Target, cysteine dioxygenase from Thermoactinomycetaceae (possibly one domain of it): MDFLQCVHHVLAKLTQPTLRELKEAISSIGCTRERILPHLTHADILPYGRNVIFRSDVMEAIVIHIPGKQETPVHDHGNSIGCAYVVEGSLINQLYVLDKENQLFCYEQNRFLKGDFFYAVKGQIHKMCNPSEERLITFHVYSPPLTAMRTYR
Starting binder, a 91-residue minibinder: SGKELIDELIKEYAEQFDKSPLLIPLKKWVESEGEDAEIYAKAAISIVKAVVLKIAKEKGLDEEEIKRALMEYFSGDEGLERARKIIEEAQ

Predicted complex (target, then binder):
């Protein structure tokens, strides 16, 4: 089955998925490097590539390509939950809360490598950093689709 | 007691930080079952640990004593009840 057909087959069946079900969906698709590479996009307006390859009323799937030493802004996912998978490279995920003066406080930092999953719980504020000179490729699913992301300083 | 000290530090947390990023995963924890509940609990606990340790350091408290108290604070059924109490007191 073609990769995009597999993505559609697995994700179109979901209704109000839980975090566990999002992880299981990614696992069922089989996000190997070879299958993902044709779907990479490059930095342009953003300092990283971002390609939405599936969207329905329930969810969306996104391929992320972060060049060496680059990072996302600190952002949230609105009302969405998510799960991500590291296809290639290494990632530092930094999690934040805001103090009463709206200043960011980093409360957790985790390293993820090829083959790892990590969650975006509802309300999470985070930044993804590529600590190496090599590219970082990740595959993300979010439910509901991302519509109201906020960025922080 | 250690747990009473954590209670006091959580009250100080609520005065210094926006509560929403903690309250969301706490509520999801108590509402969820299975693996999802574990994921939300871990998220909430991580926030509380980091913020409480930050406050303890600012107050000159023994950080290792606080870490040990935090390990037990959210454990088991009693830990879930403490999560519910935090949610109730924030409303």
């Amino acid at each position: 089955m073609d990769f995009l057909q597999c993505v559609h087959h697995v994700l179109a069946k979901l209704t109000q998925p839980t975090l566990r079900e999002l992880k299981e969906a990614i696992s069922s698709i089989g996000c190997t490097r070879e299958r993902i590479l044709p779907h990479l996009t490059h930095a342009d307006i953003l300092p990283y590539g971002r390609n939405v390859i599936f969207r329905s009323d329930v969810m969306e799937a996104i391929v992320i390509h972060i060049p060496g030493k680059q990072e996302t802004p600190v952002h949230d996912h609105g009302n969405s939950i998510g799960c991500a998978y590291v296809v290639e490279g290494s990632l530092i995920n930094q999690l934040y809360v805001l103090d009463k003066e709206n200043q960011l406080f980093c409360y957790e930092q985790n390293r993820f490598l090829k083959g790892d999953f990590f969650y975006a719980v509802k309300g999470q504020i985070h930044k993804m950093c590529n600590p190496s000179e090599e590219r970082l490729i990740t595959f993300h699913v979010y439910s509901p689709p991302l519509t109201a992301m906020r960025t922080y300083r | 007691s250690g747990k009473e000290l954590i209670d006091e530090l959580i009250k100080e947390y609520a005065e210094q930080f926006d509560k929403s990023p903690l309250l969301i995963p706490l509520k999801k924890w108590v509402e969820s079952e299975g693996e999802d509940a574990e994921i939300y609990a871990k998220a909430a606990i991580s926030i509380v640990k980091a913020v409480v340790l930050k406050i303890a350091k600012e107050k000159g408290l023994d950080e290792e004593e606080i870490k040990r108290a935090l390990m037990e604070y959210f454990s088991g059924d009693e830990g879930l009840e403490r999560a519910r109490k935090i949610i109730e007191e924030a409303q």

The structures and outcomes described here all come from computation by a structure prediction model; none has been tested at the bench.

The site on the target is mostly strand surface. Val97, Leu98, Asp99, Phe105, Tyr107, Glu108 and Tyr119 lie on strands, Lys100, Val121, Lys122 and Gly123 lie on loops, and Thr18, Leu19 and Arg20 sit where a loop runs into a helix. It is a greasy, aromatic surface with charges around it.

The binder covers it chiefly with helix 3. Asp36, Ile39 and Tyr40 face the Thr18 to Arg20 corner, Ala43 meets Val121, and Ser46, Ile47, Ala50, Val51 and Lys54 run along Val97, Phe105 and Tyr107. Phe17, in the loop after helix 1, packs against Val97, Asp99 and Phe105. On either side of it, the backbones of Gln16 and Asp18 hydrogen-bond to those of Lys100 and Leu98. Helix 2 adds Pro21 and Ile24.

## Phe17Leu with Ile24Leu

Two edits were made to the starting design. Phe17 was the loop's main hydrophobic contact, against Val97, Asp99 and Phe105 of the target, and Ile24 on helix 2 lay against Lys122.

When binding to the target was assessed, this variant was predicted to bind far less strongly than the running best, which remained the starting design. Neither leucine kept a steady contact, and Val51 on helix 3 lost Phe105 as well. Leucine lacks the aromatic ring of phenylalanine, which may matter beside Phe105, but the two edits were not separated.

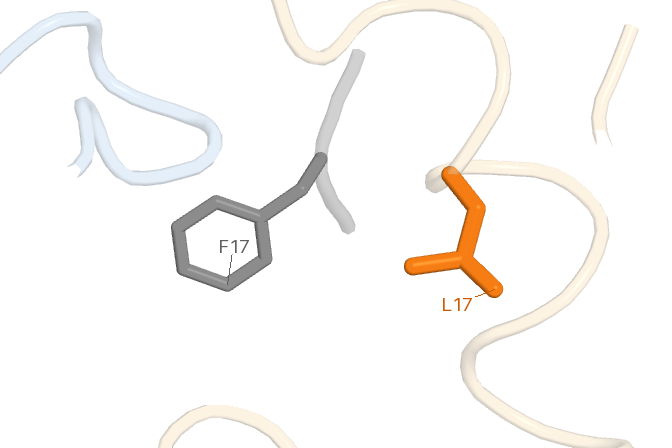
Close-up of Phe17Leu, the old binder laid onto the new pose, with the old side chain gray and the new one orange; no target residue, which would be blue, is close enough to be drawn. Throughout, dashed lines are the polar contacts of just the one model drawn; the text goes by what most predictions agree on, which may be fewer bonds.

## Lys49Arg

Lys49 sits on helix 3 but had no steady contact with the target. The edit swapped one positively charged side chain for another.

Its predicted effect on binding was favorable, and Lys49Arg was carried forward into a new running best. Arg49 made no steady contact with the target either, so the interface does not explain the gain. An effect within the binder itself is possible, but nothing here shows one.

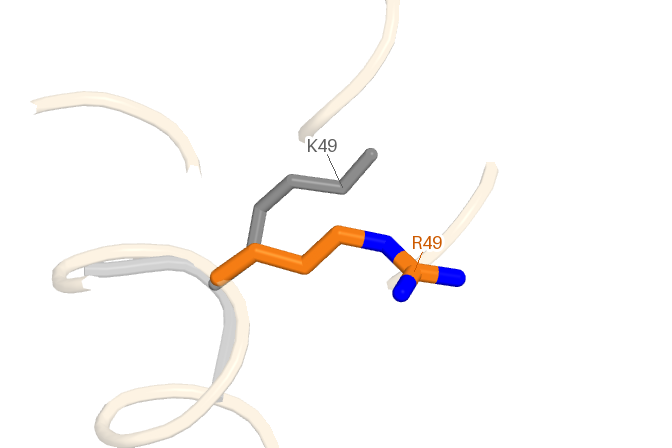
Close-up of Lys49Arg, with no target residue close enough to be drawn.

## Pro21Val with Ser46Tyr

Pro21, at helix 2, packed against the target's Val97. Ser46, in the middle of helix 3, lay against Tyr107 and hydrogen-bonded to Glu108. Both were replaced in this variant.

The pair was expected to lower affinity for the target, so neither edit was kept. Val21 still packed against Val97. Tyr46 touched Tyr107 and Glu108 but no longer hydrogen-bonded to Glu108, and Ala43 lost Val121, while Tyr40 gained packing and a hydrogen bond at Lys122. The larger side chain at 46 may have crowded the helix, though the edits came together and the blame cannot be assigned.

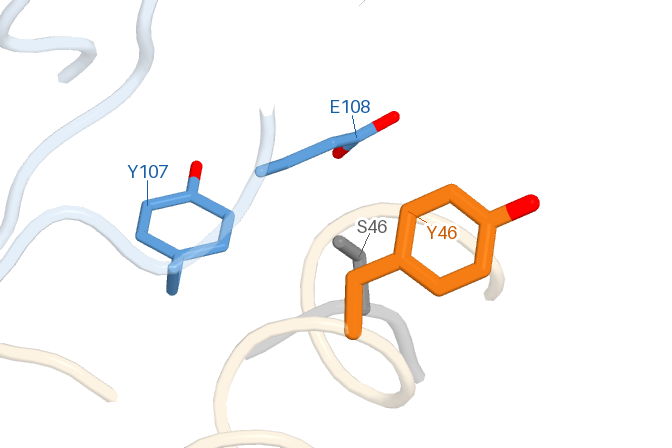
Close-up of Ser46Tyr, with target residues Tyr107 and Glu108.

## Ile47Phe

Ile47 is one helical step from Ser46 and packed between the target's Val97 and Tyr107. The edit put an aromatic ring in place of its branched aliphatic chain.

For the binder in complex with the target, this was predicted to be a strongly affinity-reducing change, and Ile47 stayed. Phe47 kept Tyr107 but lost Val97. Ser46 and Ala43 lost their packing, and the backbone of Ala14 lost a hydrogen bond to Lys100. Asp36 gained a salt bridge with Arg20, while Glu35 came close to the target's Glu24, a like charge. The bulkier ring probably did not fit the space that isoleucine filled.

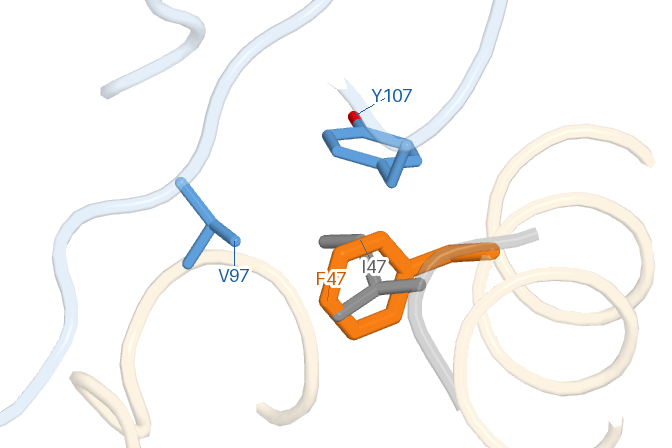
Close-up of Ile47Phe, with target residues Val97 and Tyr107.

## Ser46Gln

Here position 46 was changed alone. Ser46 still packed on Tyr107 and hydrogen-bonded to Glu108; glutamine is also polar, but longer.

In the assessment of binding to the target, the variant was predicted to bind less strongly than the running best, and Ser46 was retained. Gln46 lay against Tyr107 and Glu108 without the hydrogen bond. Ile47 lost Val97, and the backbone of Ala14 lost its bond to Lys100. Polarity alone was evidently not enough, and the likely problem is the extra length.

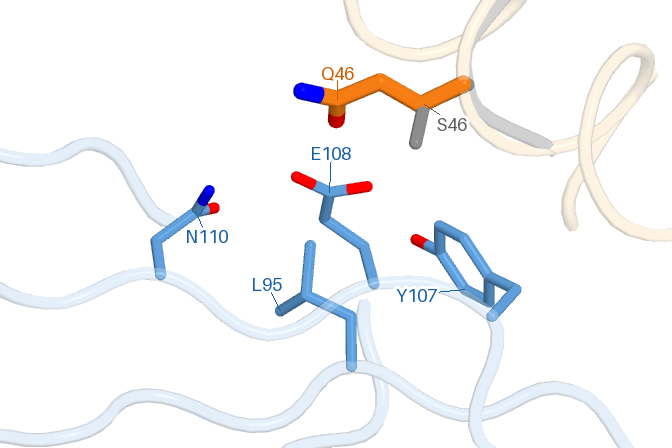
Close-up of Ser46Gln, with target residues Leu95, Tyr107, Glu108 and Asn110.

## Ala14Glu

Ala14 is near the end of helix 1, and it met the target only through its backbone, which hydrogen-bonded to Lys100. The edit added a negatively charged side chain there.

The predicted effect on binding was null, or close to it, and the running best stood unchanged. Glu14 made the same backbone hydrogen bond to Lys100, and its side chain added no steady contact. Since the backbone does the work here, it makes sense that the side chain mattered little.

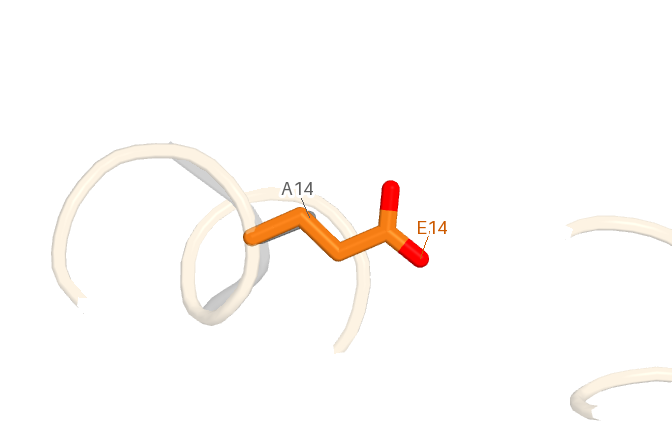
Close-up of Ala14Glu, with no target residue close enough to be drawn.

## Asp18Tyr with Asp36Phe

Two acidic residues became aromatic. Asp18, in the loop beside Phe17, made only light contact with Leu98 and Lys100. Asp36, at the start of helix 3, packed on Thr18 and Leu19 and hydrogen-bonded to the backbone of Leu19 and Arg20.

Together the edits were expected to lower affinity for the target by a large margin, and both were dropped. Tyr18 had no steady contact. Phe36 kept only Leu19, and Pro21, Tyr40 and Ala43 each lost packing. Phenylalanine cannot replace the hydrogen bonds that Asp36 made, which probably hurt, but the share due to Asp18Tyr is unknown.

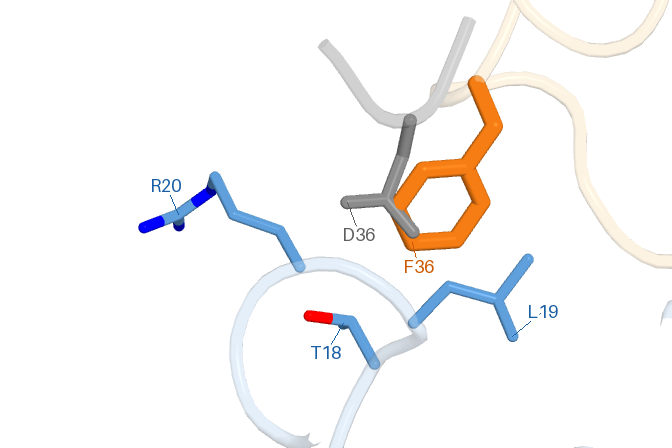
Close-up of Asp36Phe, with target residues Thr18, Leu19 and Arg20.

## Ile47Lys

This edit returned to Ile47, still packed on Val97 and Tyr107, and gave it a long, positively charged side chain.

For the complex with the target, the model scored this as a strongly affinity-reducing change, and isoleucine stayed in place. Lys47 still reached both Val97 and Tyr107, but Ser46 lost Tyr107 and Pro21 lost Val97. The probable cost is a charge placed against a hydrophobic patch.

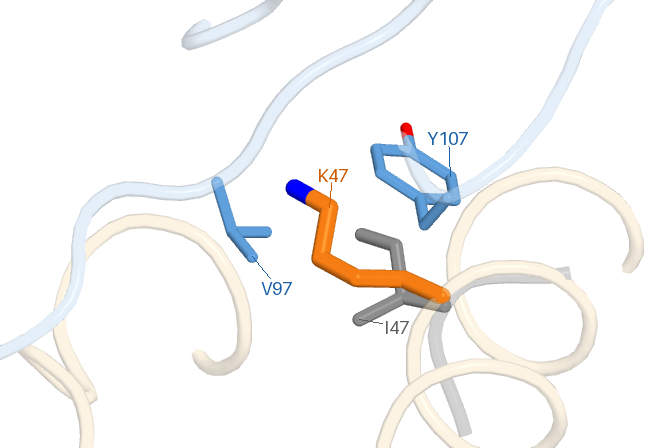
Close-up of Ile47Lys, with target residues Val97 and Tyr107.

## Ala14Phe with Ile47Trp

Ala14 offered its backbone hydrogen bond to Lys100, and Ile47 its packing on Val97 and Tyr107. Both received large aromatic side chains.

Assessed for binding to the target, this variant was predicted to bind far less strongly than the running best, and neither edit was adopted. Phe14 lost the contact with Lys100. Trp47 touched the same two residues as isoleucine, yet Ser46 lost Tyr107, Val51 lost Phe105, and Asp36 exchanged its hydrogen bond to Leu19 for a salt bridge with Arg20. Excess bulk at 47 is a plausible cause, though Ala14Phe may have contributed.

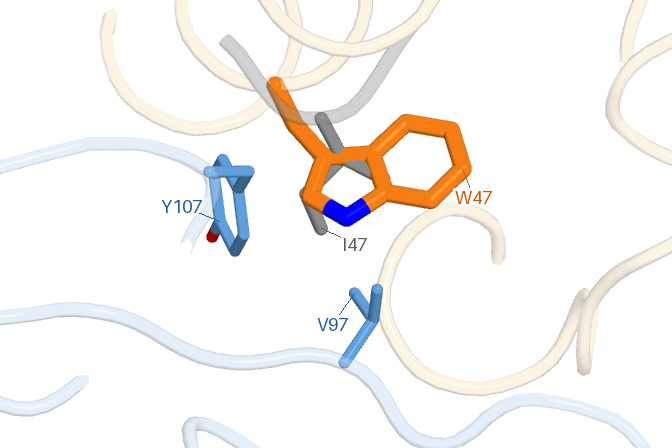
Close-up of Ile47Trp, with target residues Val97 and Tyr107.

## Phe17Tyr with Ile39Met

Phe17 packed on Val97, Asp99 and Phe105, and Ile39 on helix 3 packed on Leu19 and Tyr119. Tyrosine keeps the ring at 17 and adds a hydroxyl; methionine is a more flexible hydrophobic residue.

The predicted effect on binding was unfavorable, so Phe17 and Ile39 remained. Tyr17 held all its old contacts and added Leu98, while Met39 added Arg20. By contacts alone the variant looks no poorer, so they do not account for the drop, and the two edits cannot be told apart.

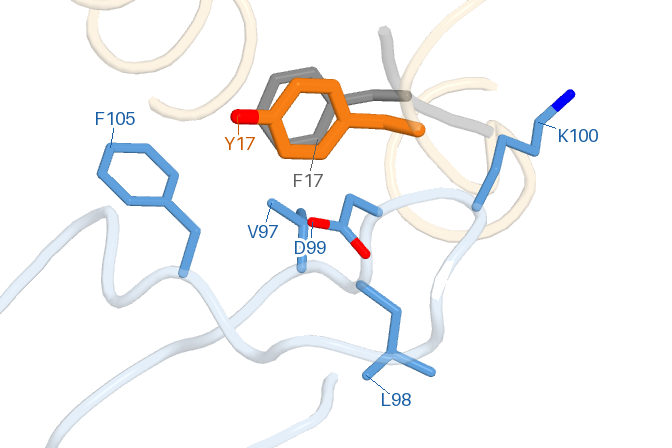
Close-up of Phe17Tyr, with target residues Val97, Leu98, Asp99, Lys100 and Phe105.

## Asp36Asn

Asp36 was edited alone this time, to a residue of nearly the same size without the charge. It had packed on Thr18 and Leu19 and hydrogen-bonded to the backbone of Leu19 and Arg20.

The edit was expected to leave affinity for the target about intact, and Asp36 stayed in the running best. Asn36 hydrogen-bonded to Thr18 and to the backbone of Arg20, but lost its packing on Leu19, and the Ala14 backbone bond to Lys100 was lost too. Hydrogen bonding at this position seems to matter more than the negative charge.

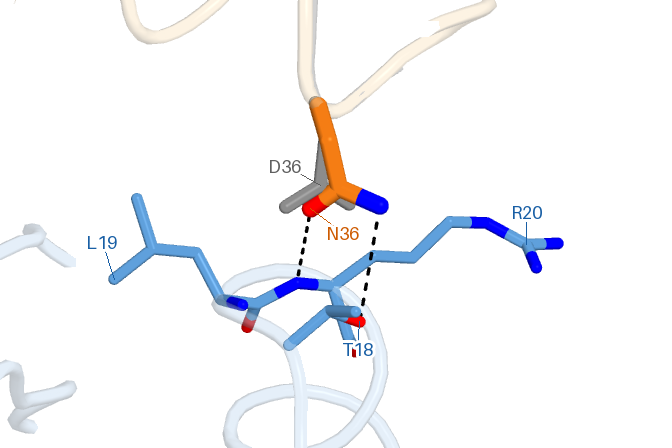
Close-up of Asp36Asn, with target residues Thr18, Leu19 and Arg20.

## Ala50Val

Ala50, one turn along helix 3 from Ile47, packed on Phe105 and Tyr107. Valine is slightly larger and equally nonpolar.

For the binder in complex with the target, this was predicted to be a roughly affinity-neutral change, and alanine was kept. Val50 packed on the same two aromatic residues, Asp18 gained Leu98, and Ala14 lost its backbone bond to Lys100. A small nonpolar side chain of either size appears to suit this spot.

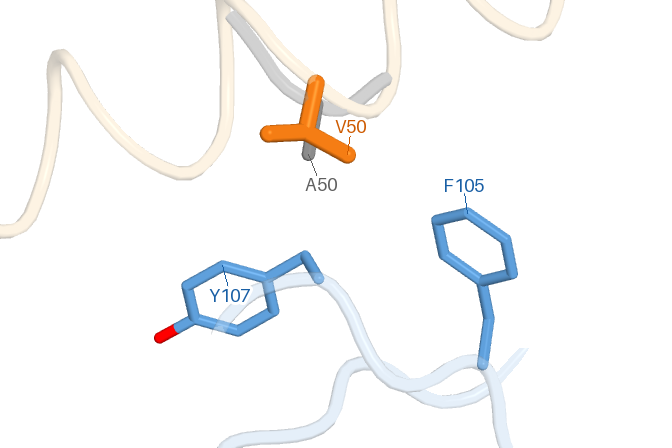
Close-up of Ala50Val, with target residues Phe105 and Tyr107.

## Glu15Lys

Glu15, near the end of helix 1, only grazed the target's Lys100. The edit reversed its charge.

On assessment of binding to the target, the variant was predicted to bind more strongly than the running best. Glu15Lys was therefore carried forward, joining Lys49Arg. Lys15 made the same slight contact with Lys100. Two positive charges near each other would not ordinarily be expected to help, so the contacts leave this gain unexplained.

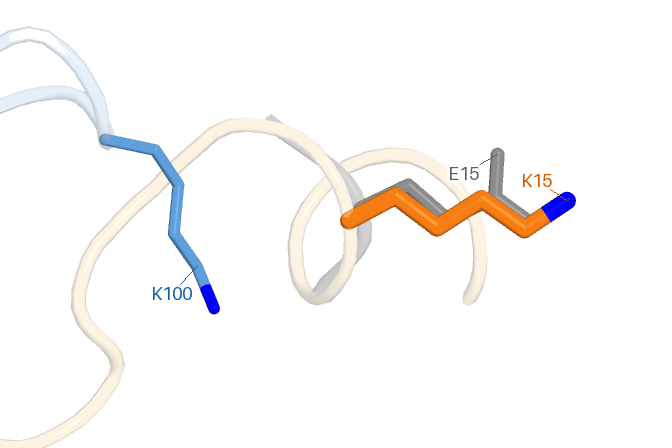
Close-up of Glu15Lys, with target residue Lys100.

## Pro25Ile with Lys27Glu

Both edits fall on helix 2, and neither Pro25 nor Lys27 had a steady contact with the target. One introduced a hydrophobic side chain, the other reversed a charge.

The predicted effect of the pair on binding was favorable, and both edits joined the running best. Ile25 now packed on Val121, Glu27 touched nothing steadily, and Pro21 lost Val97. The new hydrophobic contact is a reasonable explanation, but the part played by Lys27Glu was not isolated.

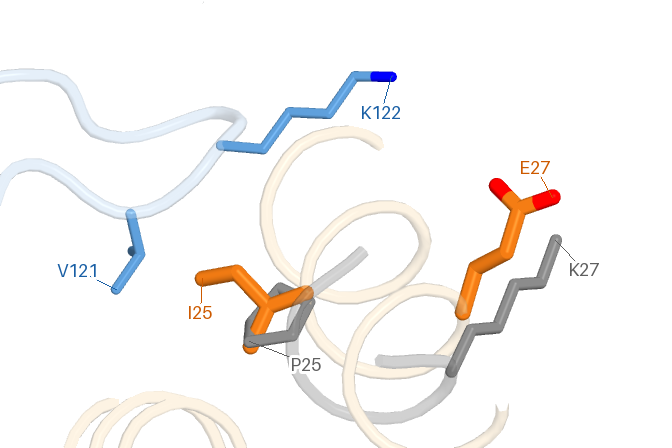
Close-up of Pro25Ile and Lys27Glu, with target residues Val121 and Lys122.

## Asp18Glu

Asp18 paired with Leu98 through a backbone-to-backbone hydrogen bond and also packed on it. Glutamate keeps the charge and is slightly longer.

This edit was expected to leave affinity for the target essentially intact, and Asp18 was kept. Glu18 preserved both the hydrogen bond and the packing. Pro21 gained Val97 and Gly123, while Ala50 lost Phe105. The unchanged backbone pairing fits the flat outcome.

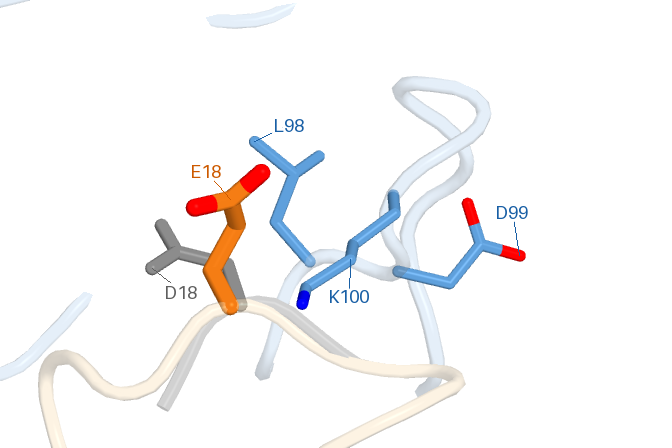
Close-up of Asp18Glu, with target residues Leu98, Asp99 and Lys100.

## The final design

The best design overall carries Lys49Arg, Glu15Lys, Pro25Ile and Lys27Glu, and it is predicted to bind far better than the starting design.

Final binder: SGKELIDELIKEYAKQFDKSPLLIILEKWVESEGEDAEIYAKAAISIVRAVVLKIAKEKGLDEEEIKRALMEYFSGDEGLERARKIIEEAQ

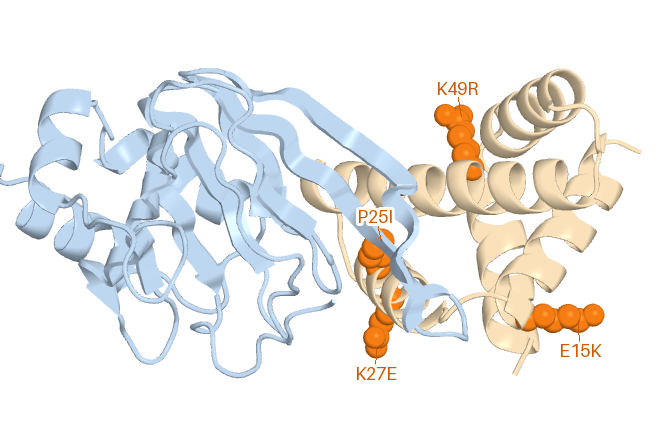
The whole final complex, with the target pale blue, the binder pale orange, and the side chains that differ from the start shown as orange spheres.

## What this target wants from a binder

The predictions favor a helix laid along the strand surface with compact side chains at its center. Position 47 is the most demanding: isoleucine suits Val97 and Tyr107, whereas phenylalanine and lysine each did much worse alone, as did tryptophan alongside another edit. Next to it, serine at 46 is favored for its small size and its hydrogen bond to Glu108. Position 50 accepts alanine or valine against Phe105 and Tyr107.

At the Thr18 to Arg20 corner, position 36 wants a side chain that can hydrogen-bond, and aspartate and asparagine served about equally. A phenylalanine there looks unwise, though it was tried only with a second edit. In the loop, phenylalanine at 17 is the safest choice, with the caveat that leucine and tyrosine were each tested in company. Positions 14 and 18 work largely through their backbones, and a glutamate was tolerated at either.

On helix 2, a hydrophobic residue at 25 that can reach Val121 is promising, though not proven apart from Lys27Glu. The gains from Lys49Arg and Glu15Lys are a reminder that residues with little or no contact can still shift a prediction, for reasons the interface does not reveal. What to avoid is clearer: bulk or charge at 47, and longer side chains at 46.